Designing a minibinder against a Bacillales immunity protein

The target was immunity protein 50 of a polymorphic toxin system, from Bacillales.

Target sequence: MIDKLKELIEGSFLEDIYLTGFVGIENEPAEFYADDRFLYFEFSDRFIEFESIDQFSRLRITIVDLIRHEFELEEDMIPGKSRISQVVFKNPLADASMCFYNFEARESGVLCDALQINLSNGQNIFLDPSFLGINMGGLDVQDVWKDNLIDGIVPKKTYIDFAH

Starting minibinder: MKINLEYDGPPEEYEKFLEDLKKAIEAYRKKKAGEPVEFEEKEFTLRHYAPDGELLTVTFIVSPDEVEIIVIVYDPENN

The two are predicted to dock like this:
């Protein structure tokens, strides 16, 4: 799986970041509600799916063709997706170095407890799956995740570079 | 995460967006029930100043299958 991730990332460019969820109109104004269990990075016509699993304790990272809508929707709701790369990244997009905490390789995906993405433009992005879903942010999100670690346990770091 | 769509522009534009969004929700439900649906995809662009003064452009692509939301941060240095 990690070789497939390298092939996808190094063979193309990040085109966008998507949230999946729904739009509701019961309250005005209309609101988009993200399904925080999922985050999608788009490369060409495919996606890297990040999913918070195991009762919000770990990330599962896979390559998928479709963005999922796994909500039961009420009558005043419609599925939605939100493109957010311009809020997340400064232009242009850059090479990445990733630090996986407690990395496990599986045939169908990668598992980890959290992920730090360091871009060559100096931007840092941390993915913490434990906030009833995935919380994406910078050093403040990383600090919260570290503060919640069990005392005396140091998570194992695995560094992987993705360069064009 | 929740994207709150506060709108400071003409209220007629927002009311039309809500009217068409309600029609899309109805079309979605009919399509899921296996009923015939006619709904032409519609695009709406709303502008909003964030509390820090940053201009945001939010485009909605409304269809009977889903709503796609595109958030763009306007940067006058790059226009």
């Amino acid at each position: 799986m990690i070789d497939k991730l390298k092939e996808l990332i190094e063979g193309s460019f990040l085109e966008d970041i998507y949230l999946t969820g729904f739009v509701g109109i019961e309250n005005e104004p209309a609101e988009f509600y993200a399904d925080d269990r999922f985050l999608y990075f788009e490369f060409s016509d495919r996606f890297i799916e990040f999913e918070s699993i195991d009762q919000f304790s770990r990330l599962r990272i896979t390559i998928v063709d479709l963005i999922r809508h796994e909500f039961e929707l009420e009558e005043d709701m419609i599925p939605g997706k939100s493109r957010i790369s311009q809020v997340v990244f400064k232009n242009p997009l850059a090479d990445a170095s990733m630090c996986f905490y407690n990395f496990e390789a599986r045939e169908s995906g990668v598992l980890c407890d959290a992920l730090q993405i360091n871009l060559s433009n100096g931007q840092n992005i941390f993915l913490d799956p434990s906030f009833l879903g995935i919380n994406m942010g910078g050093l403040d999100v990383q600090d919260v995740w570290k503060d919640n670690l069990i005392d005396g346990i140091v998570p194992k770091k695995t560094y992987i570079d993705f360069a064009h | 995460m929740k994207i709150n769509l506060e709108y400071d522009g003409p209220p007629e534009e927002y009311e039309k967006f809500l009217e068409d969004l309600k029609k899309a929700i109805e079309a979605y439900r009919k399509k899921k029930a296996g009923e015939p649906v006619e709904f032409e995809e519609k695009e709406f662009t709303l502008r909003h100043y964030a509390p820090d003064g940053e201009l945001l452009t939010v485009t909605f692509i409304v269809s009977p299958d889903e709503v796609e939301i595109i958030v763009i941060v306007y940067d006058p240095e790059n226009n």

All structures and binding outcomes here were computed, and none was measured in an experiment.

The first step changed the binder from I to R at position 72, and predicted affinity increased. This residue, on the binder's third strand, rested against the target's Q86 both before and after. The differences appeared elsewhere: binder L56 met target V87, and binder V73 made a backbone hydrogen bond to Q86. Arginine may have helped the strand settle, since it formed no salt bridge of its own. This variant became the template, the design on which further substitutions were made.

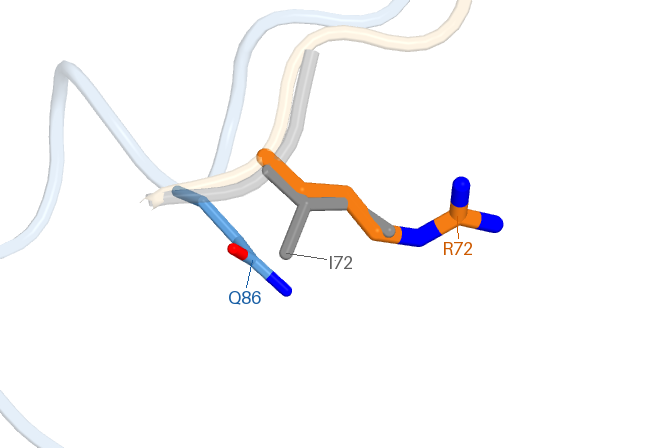
I to R at position 72 beside target Q86, with the old side chain in gray, the new one in orange and the target in blue. Only one of the repeated predictions is pictured each time, with dashes for its possible hydrogen bonds; some don't hold up in repeat predictions, and the text doesn't count them.

Next came M to G at position 1, which left computed binding about the same. In the binder's opening loop, methionine had leaned on the target's L19 while its backbone hydrogen-bonded to A34 and D36. Glycine only brushed A34, so those contacts apparently contributed little. The template kept its methionine.

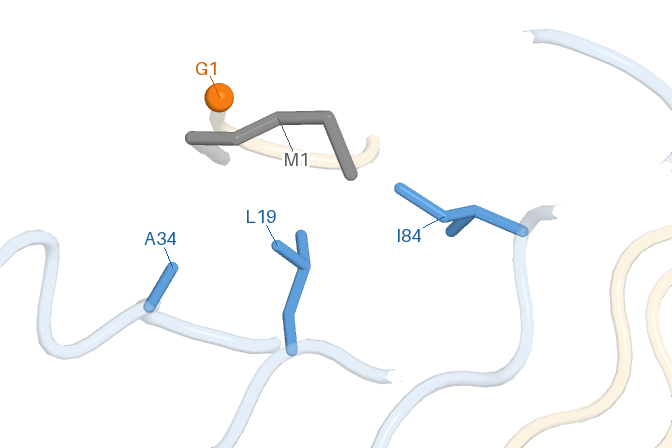
M to G at position 1, with target L19, A34 and I84.

The third step combined S to Y at position 63, P to H at position 64 and V to S at position 71, and the calculation strongly disfavored it. Binder residues 63 and 64 only grazed the target's I78 in either form, and S71 retained the backbone hydrogen bond to target R83. Binder I3 gained a backbone bond to target F32, but the L56 and V73 contacts from the first step disappeared. Serine suits a strand less well than valine, and removing proline can loosen a loop, though no single substitution could be blamed.

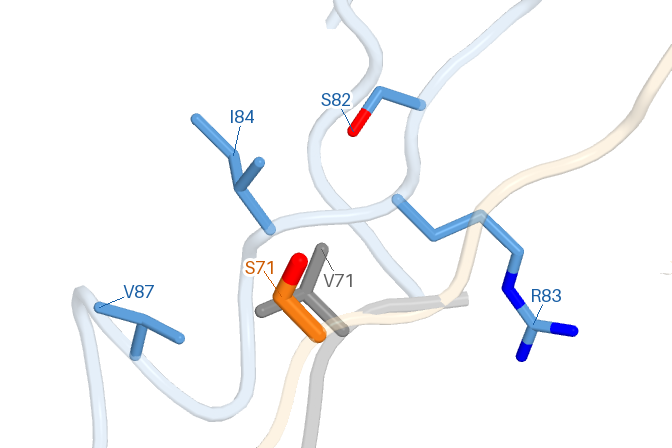
V to S at position 71, with target S82, R83, I84 and V87.

With L to Y at position 5, Y to F at position 14 and V to Y at position 67, computed binding went down sharply. Binder residue 5 hardly reached the target in either form. F14, on the helix, still lay against the target's P29 but lacked the hydroxyl that had bonded to the backbone of A30. On the third strand, Y67 kept its backbone bonds and its contact with target V23 but lost I78, while neighboring binder E66 came away from target P79. Either the missing hydrogen bond or an oversized ring at position 67 could have contributed.

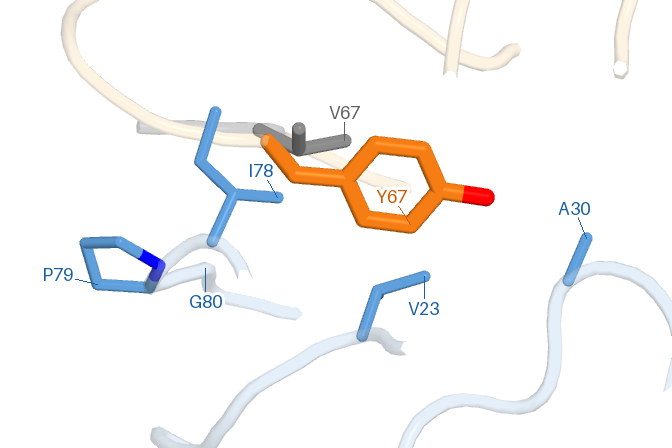
V to Y at position 67, with target V23, A30, I78, P79 and G80.

A single substitution in the helix, I to F at position 25, was predicted to be harmful. Phenylalanine touched the same target residues as isoleucine had: I25, D76, M77 and I78. The only contact lost was between binder E66 and target P79. A flat, rigid ring may have fitted this patch less comfortably than a branched chain, but the contacts offered little explanation.

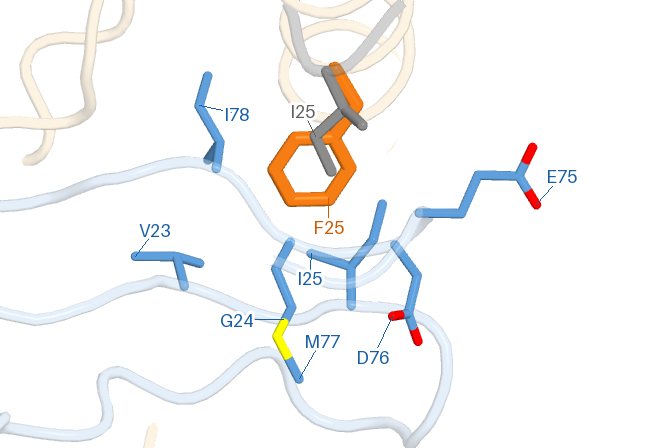
I to F at binder position 25, with the target's I25, D76, M77 and I78 among the surrounding residues.

Changing R to K at position 47 was predicted to be harmless, with no gain either. Neither side chain made lasting contact with the target from this site on the first strand, and the positive charge was preserved. The template remained the design from the first step.

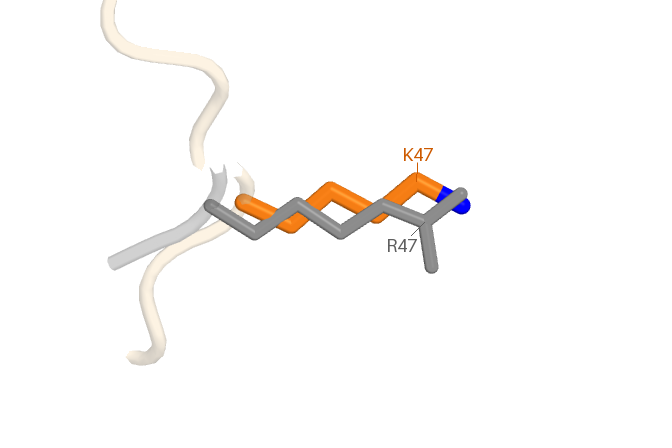
R to K at position 47, with no target residue near enough to show.

The seventh step brought together K to M at position 2, L to V at position 56 and I to Q at position 69, and predicted affinity was essentially unchanged. Replacing K2 removed a salt bridge to the target's E31 and packing against Y33, while the shorter V56 scarcely reached target V87. Meanwhile Q69 kept isoleucine's contacts with target F32 and S82 and added a hydrogen bond to S82. Binder L18, V71 and V73 also picked up packing contacts. Gains and losses may have cancelled, and the set was not carried forward.

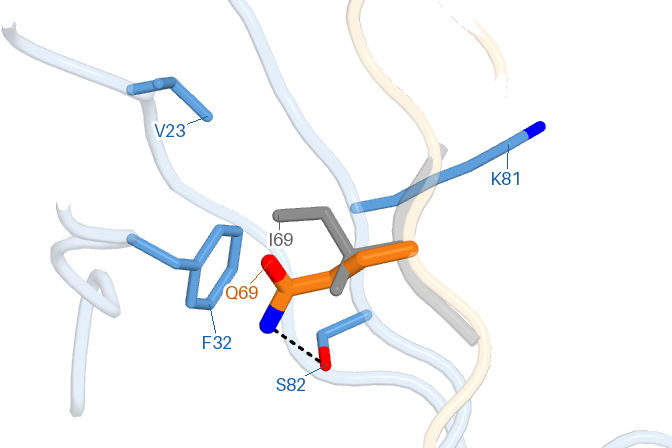
I to Q at position 69, with target V23, F32, K81 and S82.

On its own, I to H at position 69 was neither favored nor disfavored by the calculation. Like glutamine, the binder's new histidine sat against target F32, hydrogen-bonded to S82 and preserved the backbone pairing with K81 and R83. Binder V71 gained contact with target V87, while binder E66 lost target P79. The site seemed to tolerate a polar side chain that could pair with the serine, but isoleucine stayed in the template.

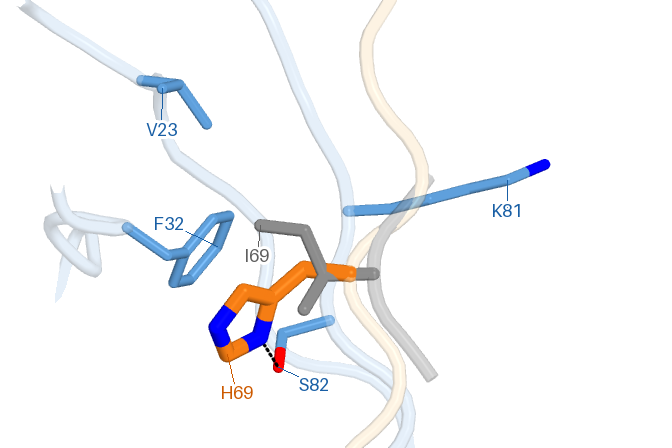
I to H at binder position 69, with target V23, F32, K81 and S82.

The next variant carried I to R at position 3, I to K at position 25 and E to Y at position 66, and was expected to be a much weaker binder. R3 traded packing on the target's F32 for a salt bridge with E31. K25 bonded to the backbone of target M77 but lost D76, and nearby binder Y28 slipped off target I78. Y66 gave up glutamate's salt bridge to target K81 and its hydrogen bond to target H69. Placing charges at hydrophobic sites while removing an existing charge pair probably cost more than the new bonds returned, though the effects could not be separated.

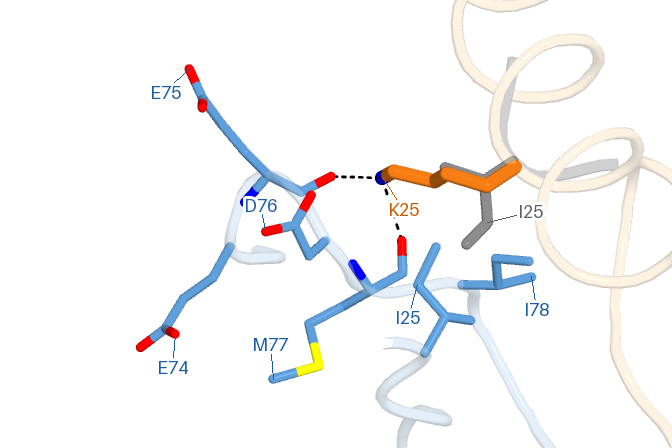
I to K at binder position 25, with the target's I25 and its stretch from E74 to I78.

The tenth step joined M to G at position 1 with V to L at position 71 and V to P at position 73, and computed binding went up. This time G1 held the backbone bonds to the target's A34 and D36. L71 kept its backbone pairing with target R83 and also reached V87, while P73 exchanged a backbone bond to target Q86 for packing against Q86 and V87. Elsewhere, binder I3 gained a backbone bond to target F32, binder F17 met target A30, and binder L56 left V87. Since glycine alone had changed little, better nonpolar coverage of the target's short helix by positions 71 and 73 was a plausible cause, although neither was tested alone. All three substitutions joined R72 in the new template.

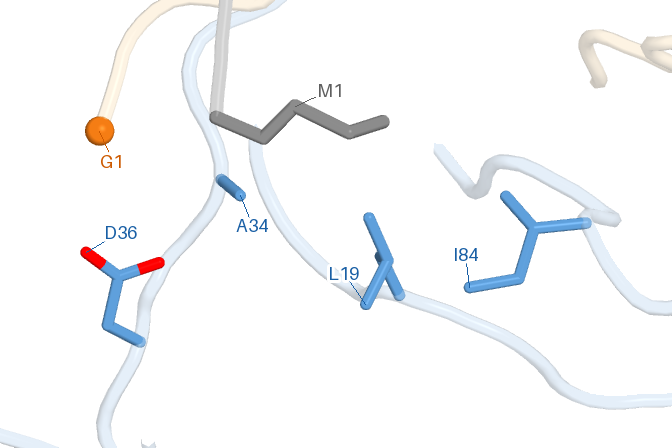
M to G at position 1, with target L19, A34, D36 and I84.

After A to W at position 24, predicted affinity decreased steeply. The helix alanine had only skimmed the target's I78, and tryptophan found no stable partner there. Along the helix, binder F17, L21 and I25 lost their respective contacts with target A30, V23 and M77, although binder R29 gained a bond to the backbone of target E75. The pattern suggested that the bulky ring had disturbed how the whole helix sat.

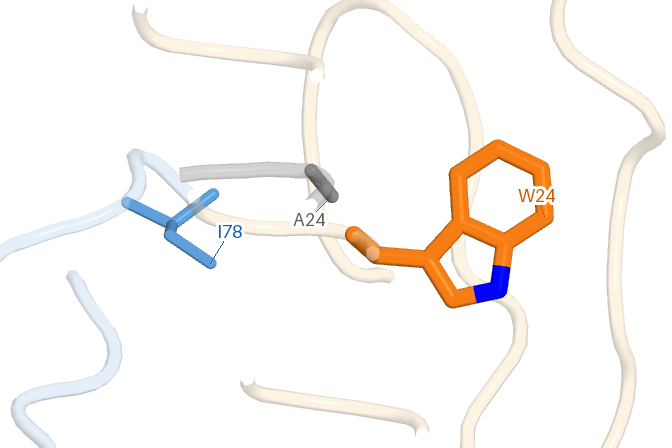
A to W at position 24, beside target I78.

The twelfth step made A to I at position 24, S to T at position 63 and L to V at position 71, a combination predicted to be very harmful. Binder residues 24 and 63 remained at the fringe of target I78. V71 kept its contacts with the target's R83 and V87 and even added I84, so the contacts did not account for the drop. Crowding at position 24 would fit the tryptophan result, but this step did not isolate it.

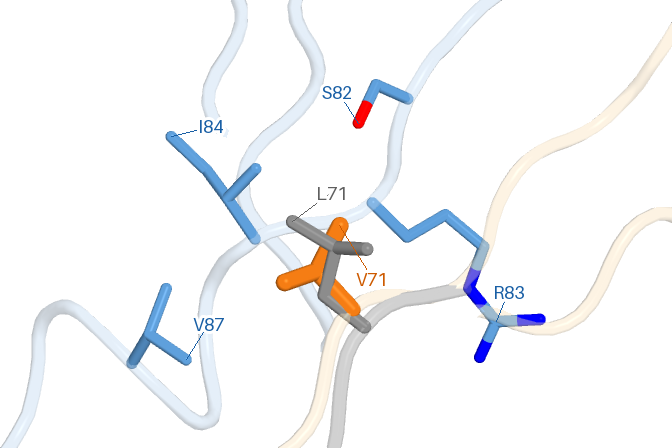
L to V at position 71, with target S82, R83, I84 and V87.

Substituting Y to D at position 28 sent computed binding far down. From the binder's helix, tyrosine had spread across the target's L73, I78 and P79, all nonpolar. Aspartate lost L73 and made only glancing contact with the others. Binder F17 also left target A30, while binder L5 moved against target A30 and E31. A short, charged side chain was probably a poor replacement for a broad ring on this greasy surface.

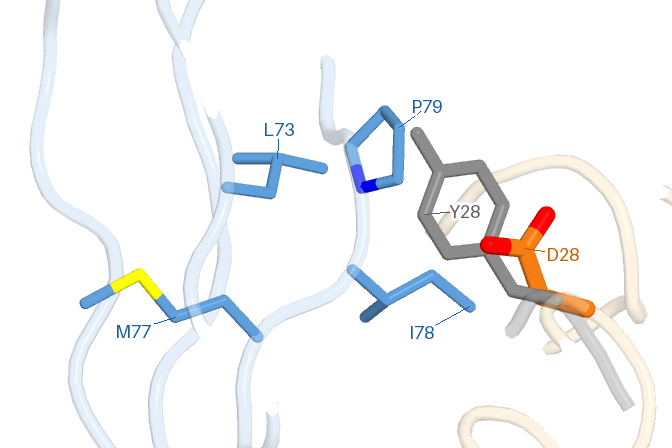
Y to D at position 28, with target L73, M77, I78 and P79.

Another step combined E to R at position 43, D to N at position 52 and V to L at position 62, and predicted affinity held roughly steady. These sites, on the binder's first strand, a loop and the second strand, had no persistent contact with the target before or after. That likely explained why even a charge reversal was tolerated. The template was left as it was.

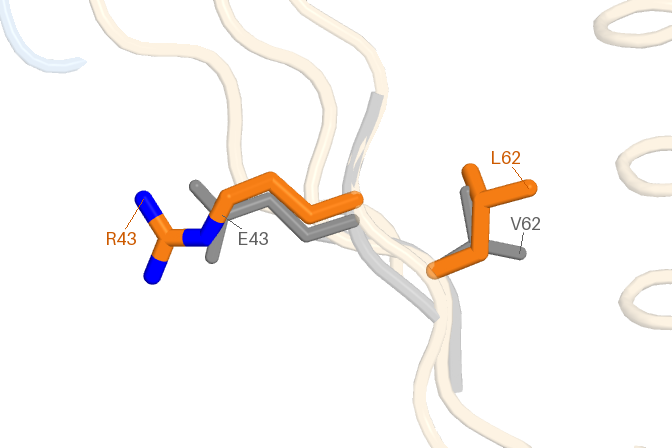
E to R at position 43 and V to L at position 62, with no target residue near enough to show.

The variant with G to N at position 1, R to A at position 29 and V to W at position 67 was heavily disfavored by the calculation. N1 kept the backbone bond to target A34 but lost the one to D36, and A29 gave up a faint contact with target E75. W67 retained valine's partners, yet the interface shifted. Binder K2 stopped packing against target E31, binder Y14 lost its bond to target A30, and binder I25 left target M77, while binder L5 and E66 gained contacts with target A30 and G80, respectively. As with tyrosine earlier, a large ring at position 67 may have crowded the interface, though both came with other substitutions.

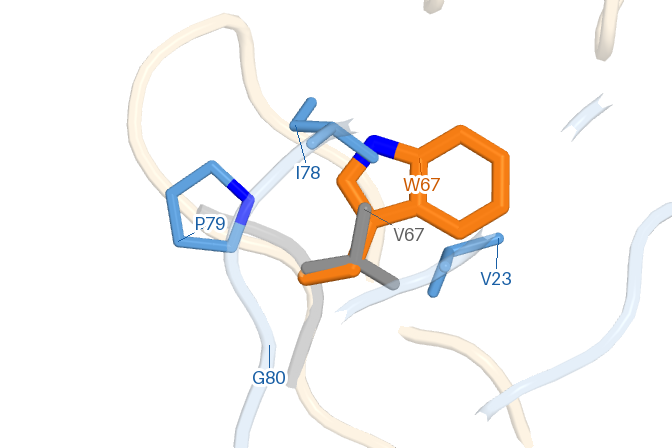
V to W at position 67, with target V23, I78, P79 and G80.

The best design overall was the template from the tenth step, carrying G1, L71, R72 and P73. It was expected to be a much stronger binder than the starting design, and its interface was modelled with confidence.

Final sequence: GKINLEYDGPPEEYEKFLEDLKKAIEAYRKKKAGEPVEFEEKEFTLRHYAPDGELLTVTFIVSPDEVEIILRPYDPENN

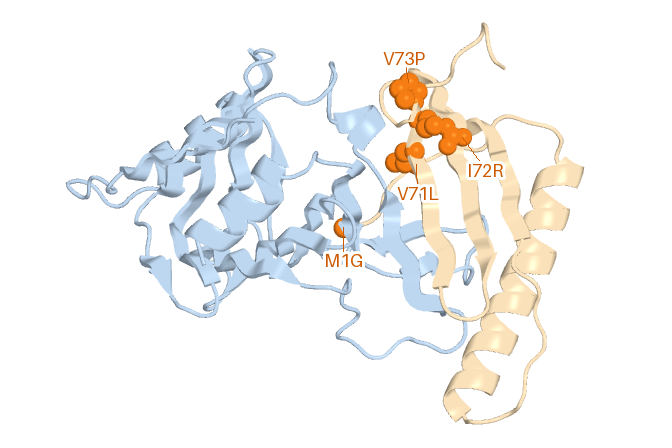
The final complex, with the target in pale blue, the binder in pale orange and the side chains that differ from the start as orange spheres.

Against this target, the predictions favored a binder strand that paired its backbone with the target's P79, K81 and R83 through positions 67, 69 and 71. Glutamates at binder positions 66 and 68 matched the positive charges of K81 and R83. Position 67 did best as a compact valine, while position 69 accepted isoleucine, histidine or, in combination, glutamine. At the strand's end, the calculation preferred L71, R72 and P73 against the target's Q86 and V87.

On the binder's helix, the predictions favored a small alanine at 24, a branched hydrophobic residue at 25 and an aromatic ring at 28, around the target's I78. The best design also kept Y14 bonded to target A30, K2 paired with target E31 and I3 against target F32, and it needed no side chain at position 1. The clearest things to avoid were large rings at binder positions 24 and 25 and a short, charged residue at 28. Combined substitutions also warned, less directly, against bulky aromatics at 67, positive charges at 3 and 25, serine at 71 and loss of the acid at 66.